Engineer: The binder covers a surface of a bacterial response regulator made up of a helix near the N terminus, the start of a later helix and nearby loops. It is a 63-residue minibinder.

Target: MVVLVINEDFLLRKLVCTFFEMNGYKVVEARSYAEGYMRANAYKPQALVIDNILDSVSCLATCKKIQSLPNMETAEFVIFTNYENELLDTSSIKLKGTLTKPYILSKLREYFPPLNREYPPDTSYYIH

Starting binder: MTKKEFRKYIYNLGNKQIKKKGANEKARKSIEDLAQMMIEEFEEKGTDPKLLIKLFVKAISAA

Predicted complex (target, then binder):
């Protein structure tokens, strides 16, 4: 399963991409919406984790363009928001959900279960 | 690993990387923000601290 991560922040993007790789996903990254569109066309990701706003531009136009690409009609979007209750008009895109700091990794695990069974069995169920 | 032990460990890892990179203000802030995210994932959500340490180290070392 291929996931495209679109975020301009180098460390945050690497954290998210490393999470996917460790959990058995193939990941493609992009630093801008334009790069993201080109890579979506090339790699046909089944899901995207996309920054809500880059350079004062909303992700929604880019999400619509990506959905219009051949074989991308069923791709699901996770939008990285600045605020937990941010109002987003997502009626035109296939939204899986949103992410907001600080609980990025636990939300990513909720949206994207590990594909490699080695990574969790989670032994922290029982806290002493 | 206790919450106190985890905080100390994550901050020590971040500080080592900040010194290694020559400590420009933008890089320091980015590493500190990422460290705080790791701490909140552990303390509030109970995410496996070994996973968090591994992710943090890989991310800050890639910079």
């Amino acid at each position: 399963m291929v996931v495209l991560v679109i975020n301009e922040d180098f460390l945050l993007r690497k954290l998210v991409c490393t999470f996917f790789e460790m959990n058995g996903y193939k990941v493609v990254e992009a630093r801008s919406y334009a790069e993201g569109y080109m890579r979506a066309n090339a790699y046909k990701p089944q899901a995207l984790v996309i920054d809500n706003i880059l350079d004062s531009v909303s992700c929604l136009a880019t999400c619509k363009k990506i959905q219009s690409l051949p074989n991308m009609e069923t791709a699901e979007f996770v939008i990285f928001t600045n605020y937990e209750n941010e109002l987003l008009d997502t009626s035109s895109i296939k939204l899986k959900g949103t992410l907001t700091k600080p609980y990025i990794l636990s939300k990513l695990r909720e949206y994207f279960p590990p594909l490699n069974r080695e990574y969790p069995p989670d032994t922290s169920y029982y806290i002493h | 690993m206790t919450k106190k032990e985890f905080r100390k460990y994550i901050y020590n890892l971040g500080n080592k990387q900040i010194k290694k990179k020559g400590a420009n203000e933008k890089a320091r802030k980015s590493i500190e923000d990422l460290a705080q995210m790791m701490i909140e994932e552990f303390e509030e959500k109970g995410t496996d601290p070994k996973l968090l340490i591994k992710l943090f180290v890989k991310a800050i070392s890639a910079a």

What holds them together?

Analyst: All structures and outcomes here reflect a model's prediction of the interface, with nothing measured in a lab. The binder's second helix lies across target Leu15 and the stretch from Lys101 to Ser106. Its third helix follows the target helix from Met22 to Phe10.

Engineer: What do the binder substitutions S30Q, E41W, L51I and A63P do together?

Analyst: They are expected to hurt, and no reliable pose emerges. Binder Glu41, in the second helix, hydrogen bonds to the backbone of target Ile104, Leu105 and Ser106. Tryptophan cannot accept such bonds, though any of these substitutions could contribute. We keep the starting binder.

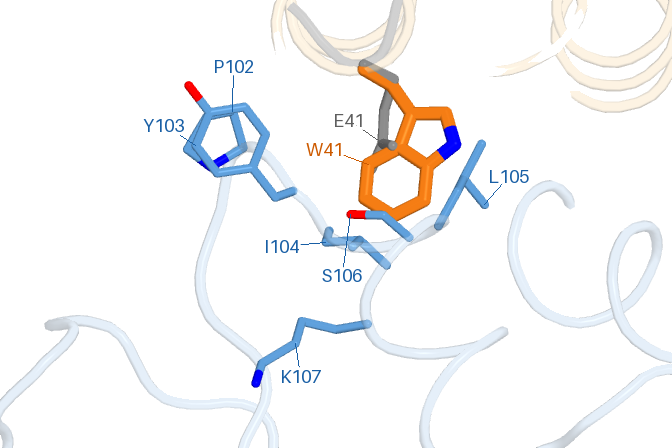
E41W near target Pro102 to Lys107, overlaid on the earlier pose, with the old side chain gray, the new one orange and target residues blue. In every panel, a dashed line is a polar contact in that particular model; only those that persist from model to model count as bonds in the text.

Engineer: What about T47M, in the loop between the second and third helices?

Analyst: It ranks far better and becomes the working design. Threonine only grazes target Ser106, whereas methionine packs against both Ser106 and Leu105. The longer, flexible side chain probably reaches hydrophobic surface that threonine cannot, although binder Leu55 gives up its own contact with Leu105.

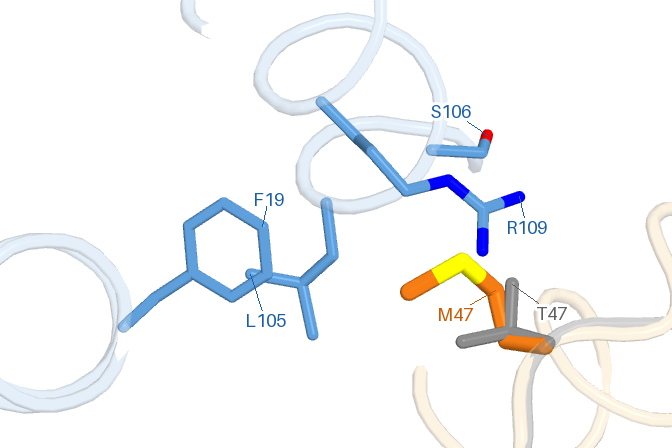
T47M near target Leu105 and Ser106, with the old binder overlaid on the new pose.

Engineer: And E41L alone?

Analyst: That is predicted to be strongly deleterious. Leucine still touches target Tyr103 and Leu105, but the hydrogen bonds to the backbone and to the Ser106 side chain vanish, and the pose shifts. Backbone NH groups at the start of a helix lack partners within it, so a carboxylate likely suits this spot as a cap. Glu41 stays.

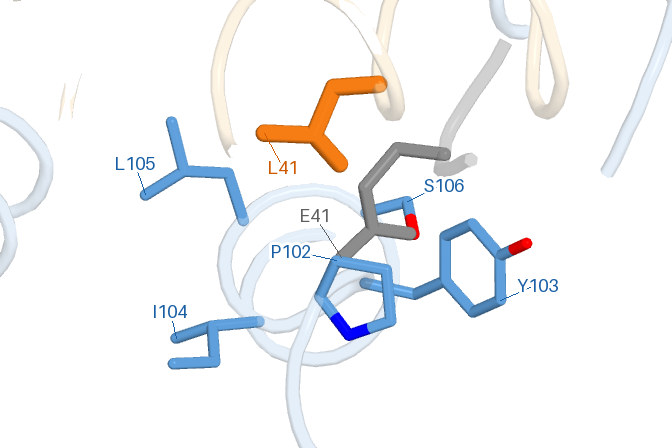
E41L beside target Tyr103, Ile104, Leu105 and Ser106.

Engineer: Suppose E41L comes with Y9W, I31M and A59M.

Analyst: The design ranks far worse and is dropped. With no dependable pose, the new contacts cannot be read. Binder Tyr9, in the first helix, has no consistent target contact to lose, while Ile31 brushes target Leu11 and Ala59 sits against Leu15. Losing Glu41 may be explanation enough.

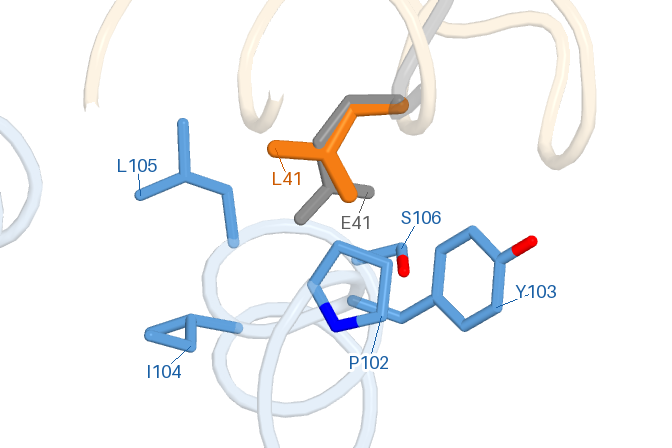
E41L near target Pro102 to Ser106, overlaid on the earlier pose.

Engineer: How does E44D with L51F fare?

Analyst: The pair is expected to help, and both join the working design. In the third helix, Leu51 touches only target Met22, while the broader phenylalanine ring also reaches Phe19 and Asn23. In the second helix, Asp44 adds a hydrogen bond to its predecessor's packing on target Tyr103. Either could account for the gain.

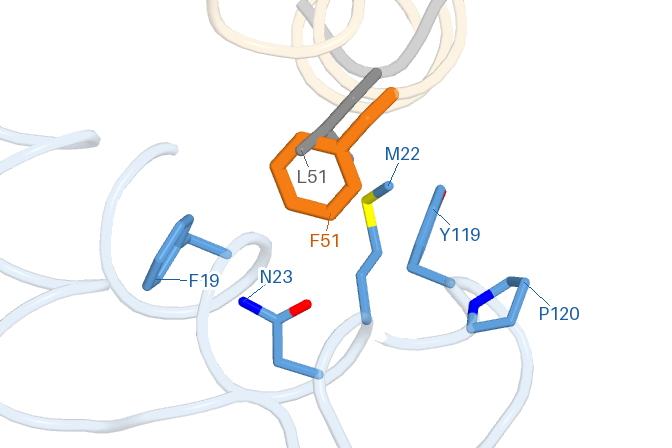
L51F beside target Phe19, Met22 and Asn23.

Engineer: What happens with M37R and F51L?

Analyst: They are expected to hurt badly, so neither is kept. Arg37, in the second helix, retains methionine's contacts with target Lys101 and Ile104 but brings a positive charge close to that lysine. Leu51 touches target Met22 and Tyr119, giving up Phe19 and Asn23. Repulsion and lost packing may both contribute.

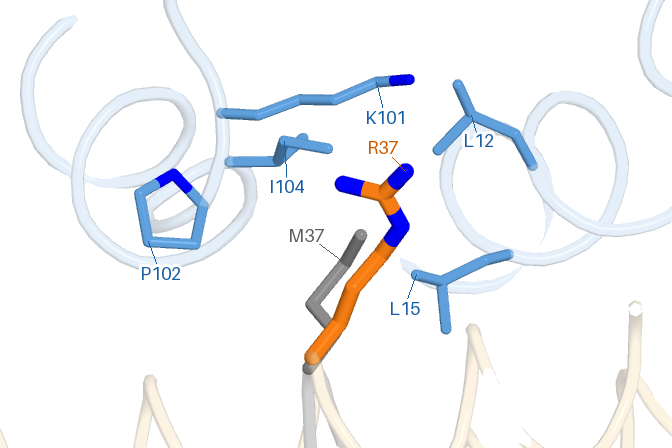
M37R near target Lys101, Pro102 and Ile104.

Engineer: And E41N with D44W?

Analyst: This ranks worse than the working design, which stands. Asn41 hydrogen bonds to the backbone of target Pro102 and Ser106 but misses that of Ile104 and Leu105, so a shorter, neutral amide seems a poor cap. Trp44 rests on target Tyr103 without aspartate's hydrogen bond, and its share of the loss is unclear.

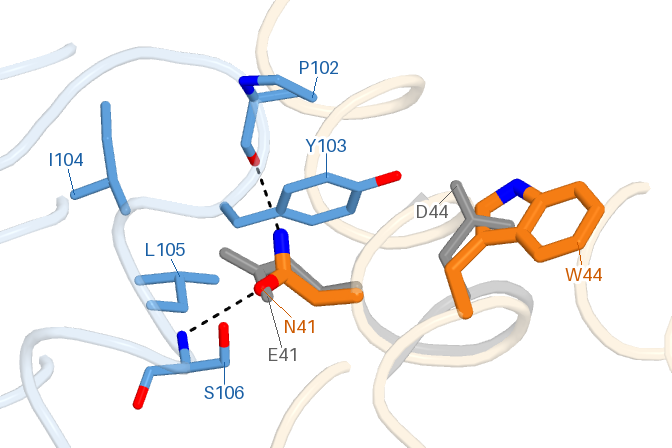
E41N and D44W along target Pro102 to Ser106.

Engineer: What if E41N is paired with M47E?

Analyst: The combination is predicted to be deleterious and is set aside. Glu47 forms a salt bridge with target Arg109 but loses methionine's packing on Leu105 and Ser106. Asn41 now hydrogen bonds only to the backbone of target Pro102. The new charge pair apparently cannot offset these losses.

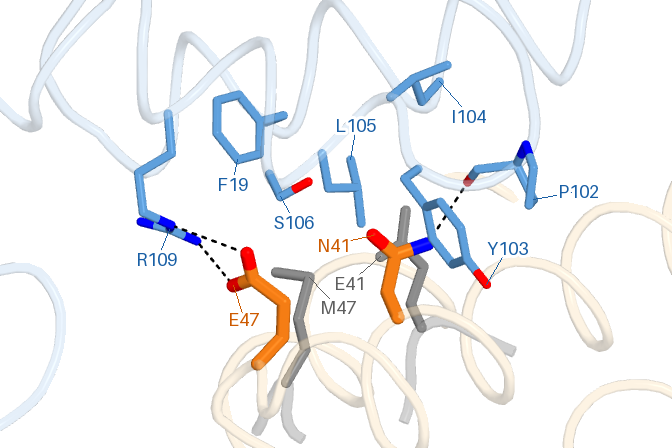
E41N and M47E near target Pro102, Leu105, Ser106 and Arg109.

Engineer: How about F51S by itself?

Analyst: It ranks worse, so Phe51 stays. Small, polar serine scarcely reaches target Met22 and leaves Phe19 and Asn23 untouched. Because this substitution comes alone, it is direct support for the ring's value, probably as cover for a largely hydrophobic patch.

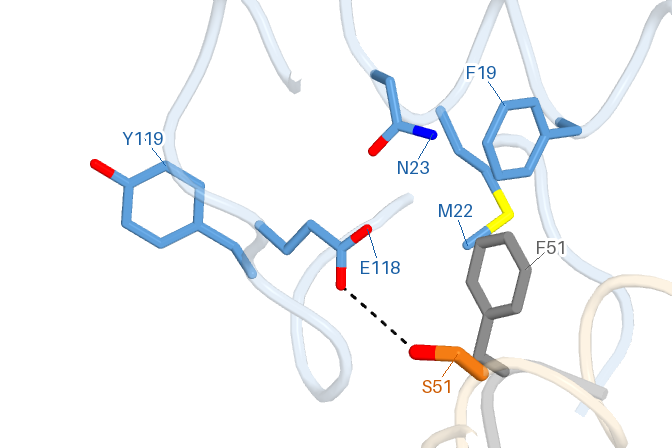
F51S beside target Phe19, Met22 and Asn23.

Engineer: Consider E40Q, E41R, M47F and A63G.

Analyst: Together they rank far worse and are discarded. Arg41 trades glutamate's hydrogen bonds for one to the backbone of target Pro102, and its positive charge likely suits a helix start poorly. Gln40 loses its hold on Pro102, and Gly63, at the binder's tip, hardly touches target Phe10. Phe47 adds contact with target Phe19, but its own effect is hidden among the rest.

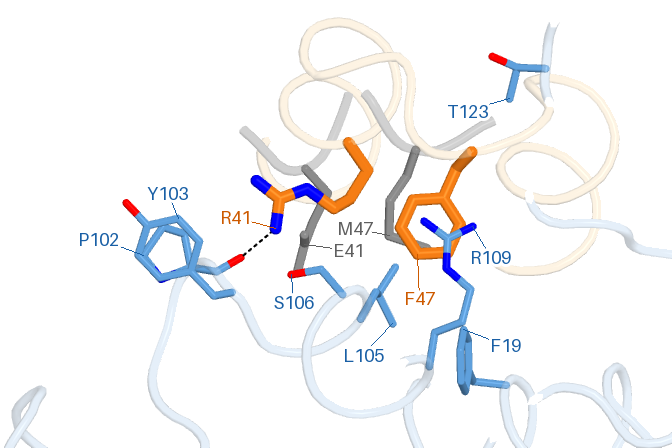
E41R and M47F near target Phe19, Pro102, Leu105, Ser106 and Arg109.

Engineer: What about S30E, D44K, F51E and A62L?

Analyst: This design is predicted to be highly deleterious, and the working design holds. The pose moves, and Glu51 abandons the ring's packing for a salt bridge with target Arg109. Glu30, in the second helix, lies near the like charge of target Asp9. Lys44 loses the hydrogen bond to target Tyr103, while Leu62 touches target Lys14 as alanine does. The lost ring and the repulsion are plausible causes.

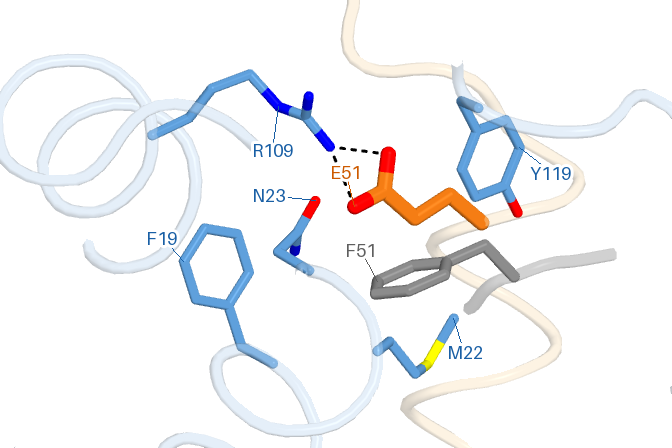
F51E near target Phe19, Met22, Asn23 and Arg109.

Engineer: And E40A, A59T, A62H and A63L?

Analyst: They rank better, and all enter the working design. At the binder's C-terminal end, each alanine gives way to a side chain with more reach. Thr59 adds target Leu11 and Lys14 to its Leu15 contact, His62 adds Phe10 to Lys14, and Leu63 adds Leu11 to Phe10. Ala40 still touches target Pro102, and binder Lys54 gains a hydrogen bond to target Tyr119. Fuller coverage of the exposed nonpolar side chains probably helps, but no single substitution can claim the credit.

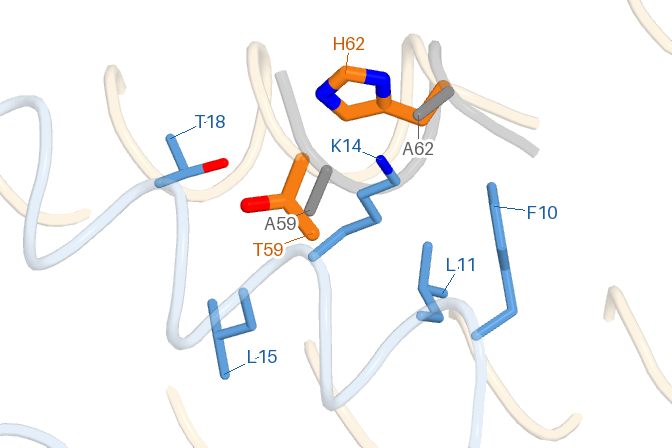
A59T and A62H beside target Phe10, Leu11, Lys14 and Leu15.

Engineer: What does E41L do in this background?

Analyst: It is expected to hurt, so Glu41 remains. Leucine again keeps target Tyr103 and Leu105 while forfeiting the hydrogen bonds, and binder Phe51 and Lys54 loosen their hold on target Tyr119. The extra packing elsewhere does not seem to make the cap dispensable.

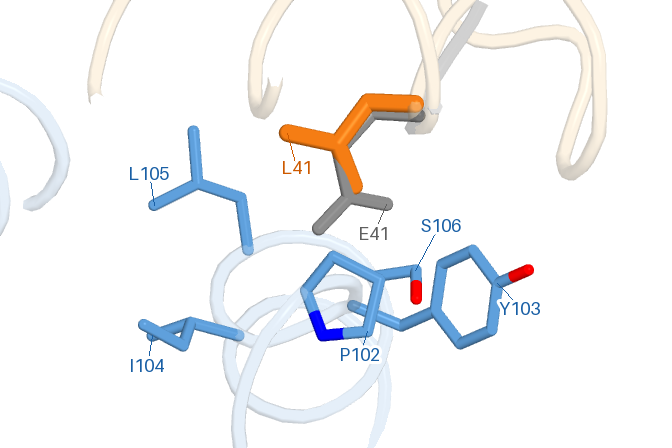
E41L against target Tyr103 to Ser106.

Engineer: And D44K on its own?

Analyst: That is predicted to be neutral, and Asp44 stays. Lysine packs on target Tyr103 without the hydrogen bond, so neither that bond nor the negative charge appears important. This points toward Phe51 as the source of the earlier gain from E44D with L51F.

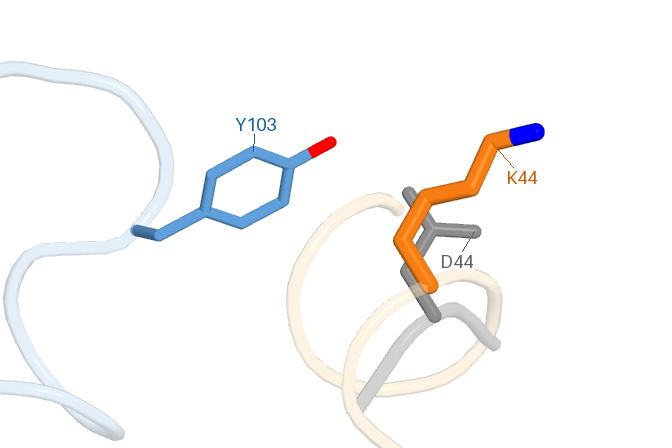
D44K beside target Tyr103.

Engineer: How do P49K and T59V compare?

Analyst: The pair ranks worse and is not adopted. Neither proline nor lysine at 49, early in the third helix, makes lasting target contact. Val59 keeps target Lys14 and Leu15 but exchanges Leu11 for Thr18, and binder Leu63 also loses Leu11. Uncovering that leucine may matter, though replacing the proline could also affect the binder's shape.

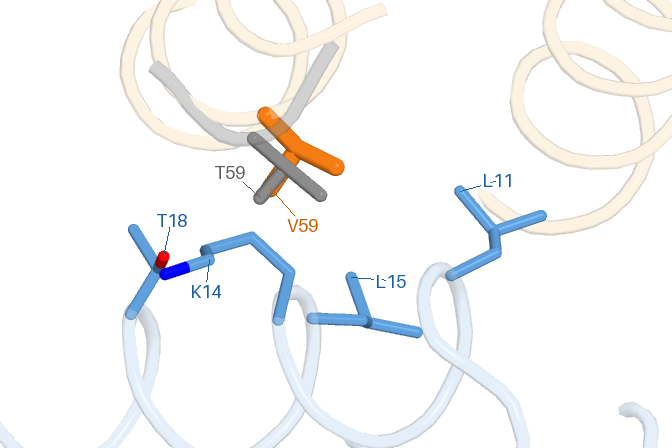
T59V near target Leu11, Lys14, Leu15 and Thr18.

Engineer: What about L63I?

Analyst: It ranks about the same, so Leu63 is retained. Isoleucine keeps target Leu11 and lets go of Phe10. Binder His62 also packs on Phe10, which may be why the loss costs little.

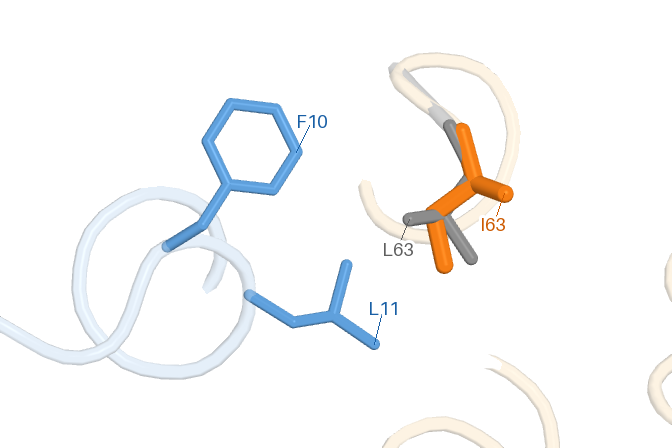
L63I beside target Phe10 and Leu11.

Engineer: And M37Y with L55M?

Analyst: They are predicted to be neutral, leaving the working design unchanged. Tyr37 matches methionine's contacts with target Lys101, Pro102 and Ile104. Met55, in the third helix, matches leucine's with target Leu15, Thr18, Phe19, Met22 and Leu105. Binder Phe51 slips off target Asn23, but otherwise these bulky, uncharged replacements seem to fill the same spaces.

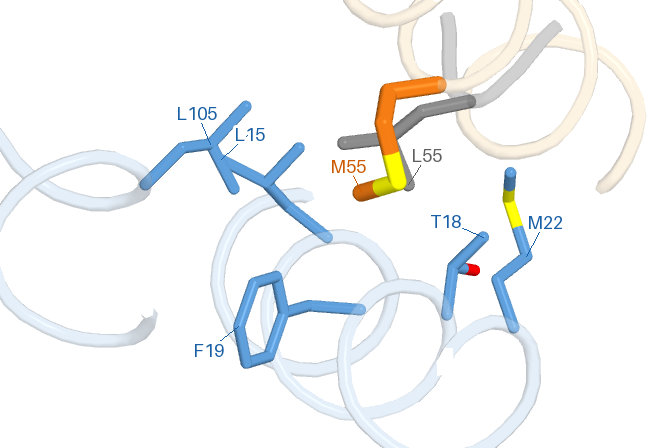
L55M among target Leu15, Thr18, Phe19, Met22 and Leu105.

Engineer: Which design comes out best overall?

Analyst: The one carrying E40A, E44D, T47M, L51F, A59T, A62H and A63L. It ranks far better than the start, and its interface is predicted with confidence.

Final binder: MTKKEFRKYIYNLGNKQIKKKGANEKARKSIEDLAQMMIAEFEDKGMDPKFLIKLFVKTISHL

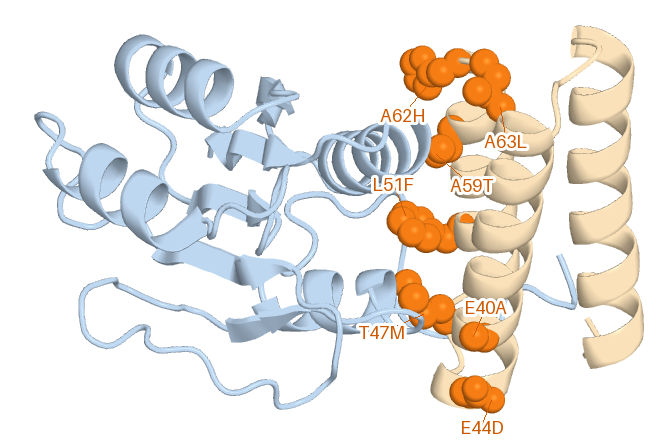
The final complex, with the target pale blue, the binder pale orange and side chains that differ from the start shown as orange spheres.

Engineer: So what does this target want from a binder?

Analyst: The predictions favor a polar anchor flanked by hydrophobic packing. The anchor is glutamate at binder position 41, capping the target backbone from Ile104 to Ser106. Every design that replaces it ranks worse. They also favor methionine at 47 against target Leu105, and phenylalanine at 51 over target Phe19 and Met22.

Binder Leu34, Met38 and Leu55 supply nonpolar cover around target Leu15. At the C-terminal end, Thr59, His62 and Leu63 are favored as a group over target Phe10, Leu11 and Lys14. Position 44 tolerates either charge, 63 accepts leucine or isoleucine, and tyrosine at 37 with methionine at 55 also serves.

The predictions argue against leucine in place of the anchor and serine in place of the ring at 51. With less certainty, since these substitutions come in groups, they suggest avoiding like charges near target Lys101 or Asp9, and not sacrificing hydrophobic packing for a salt bridge to target Arg109.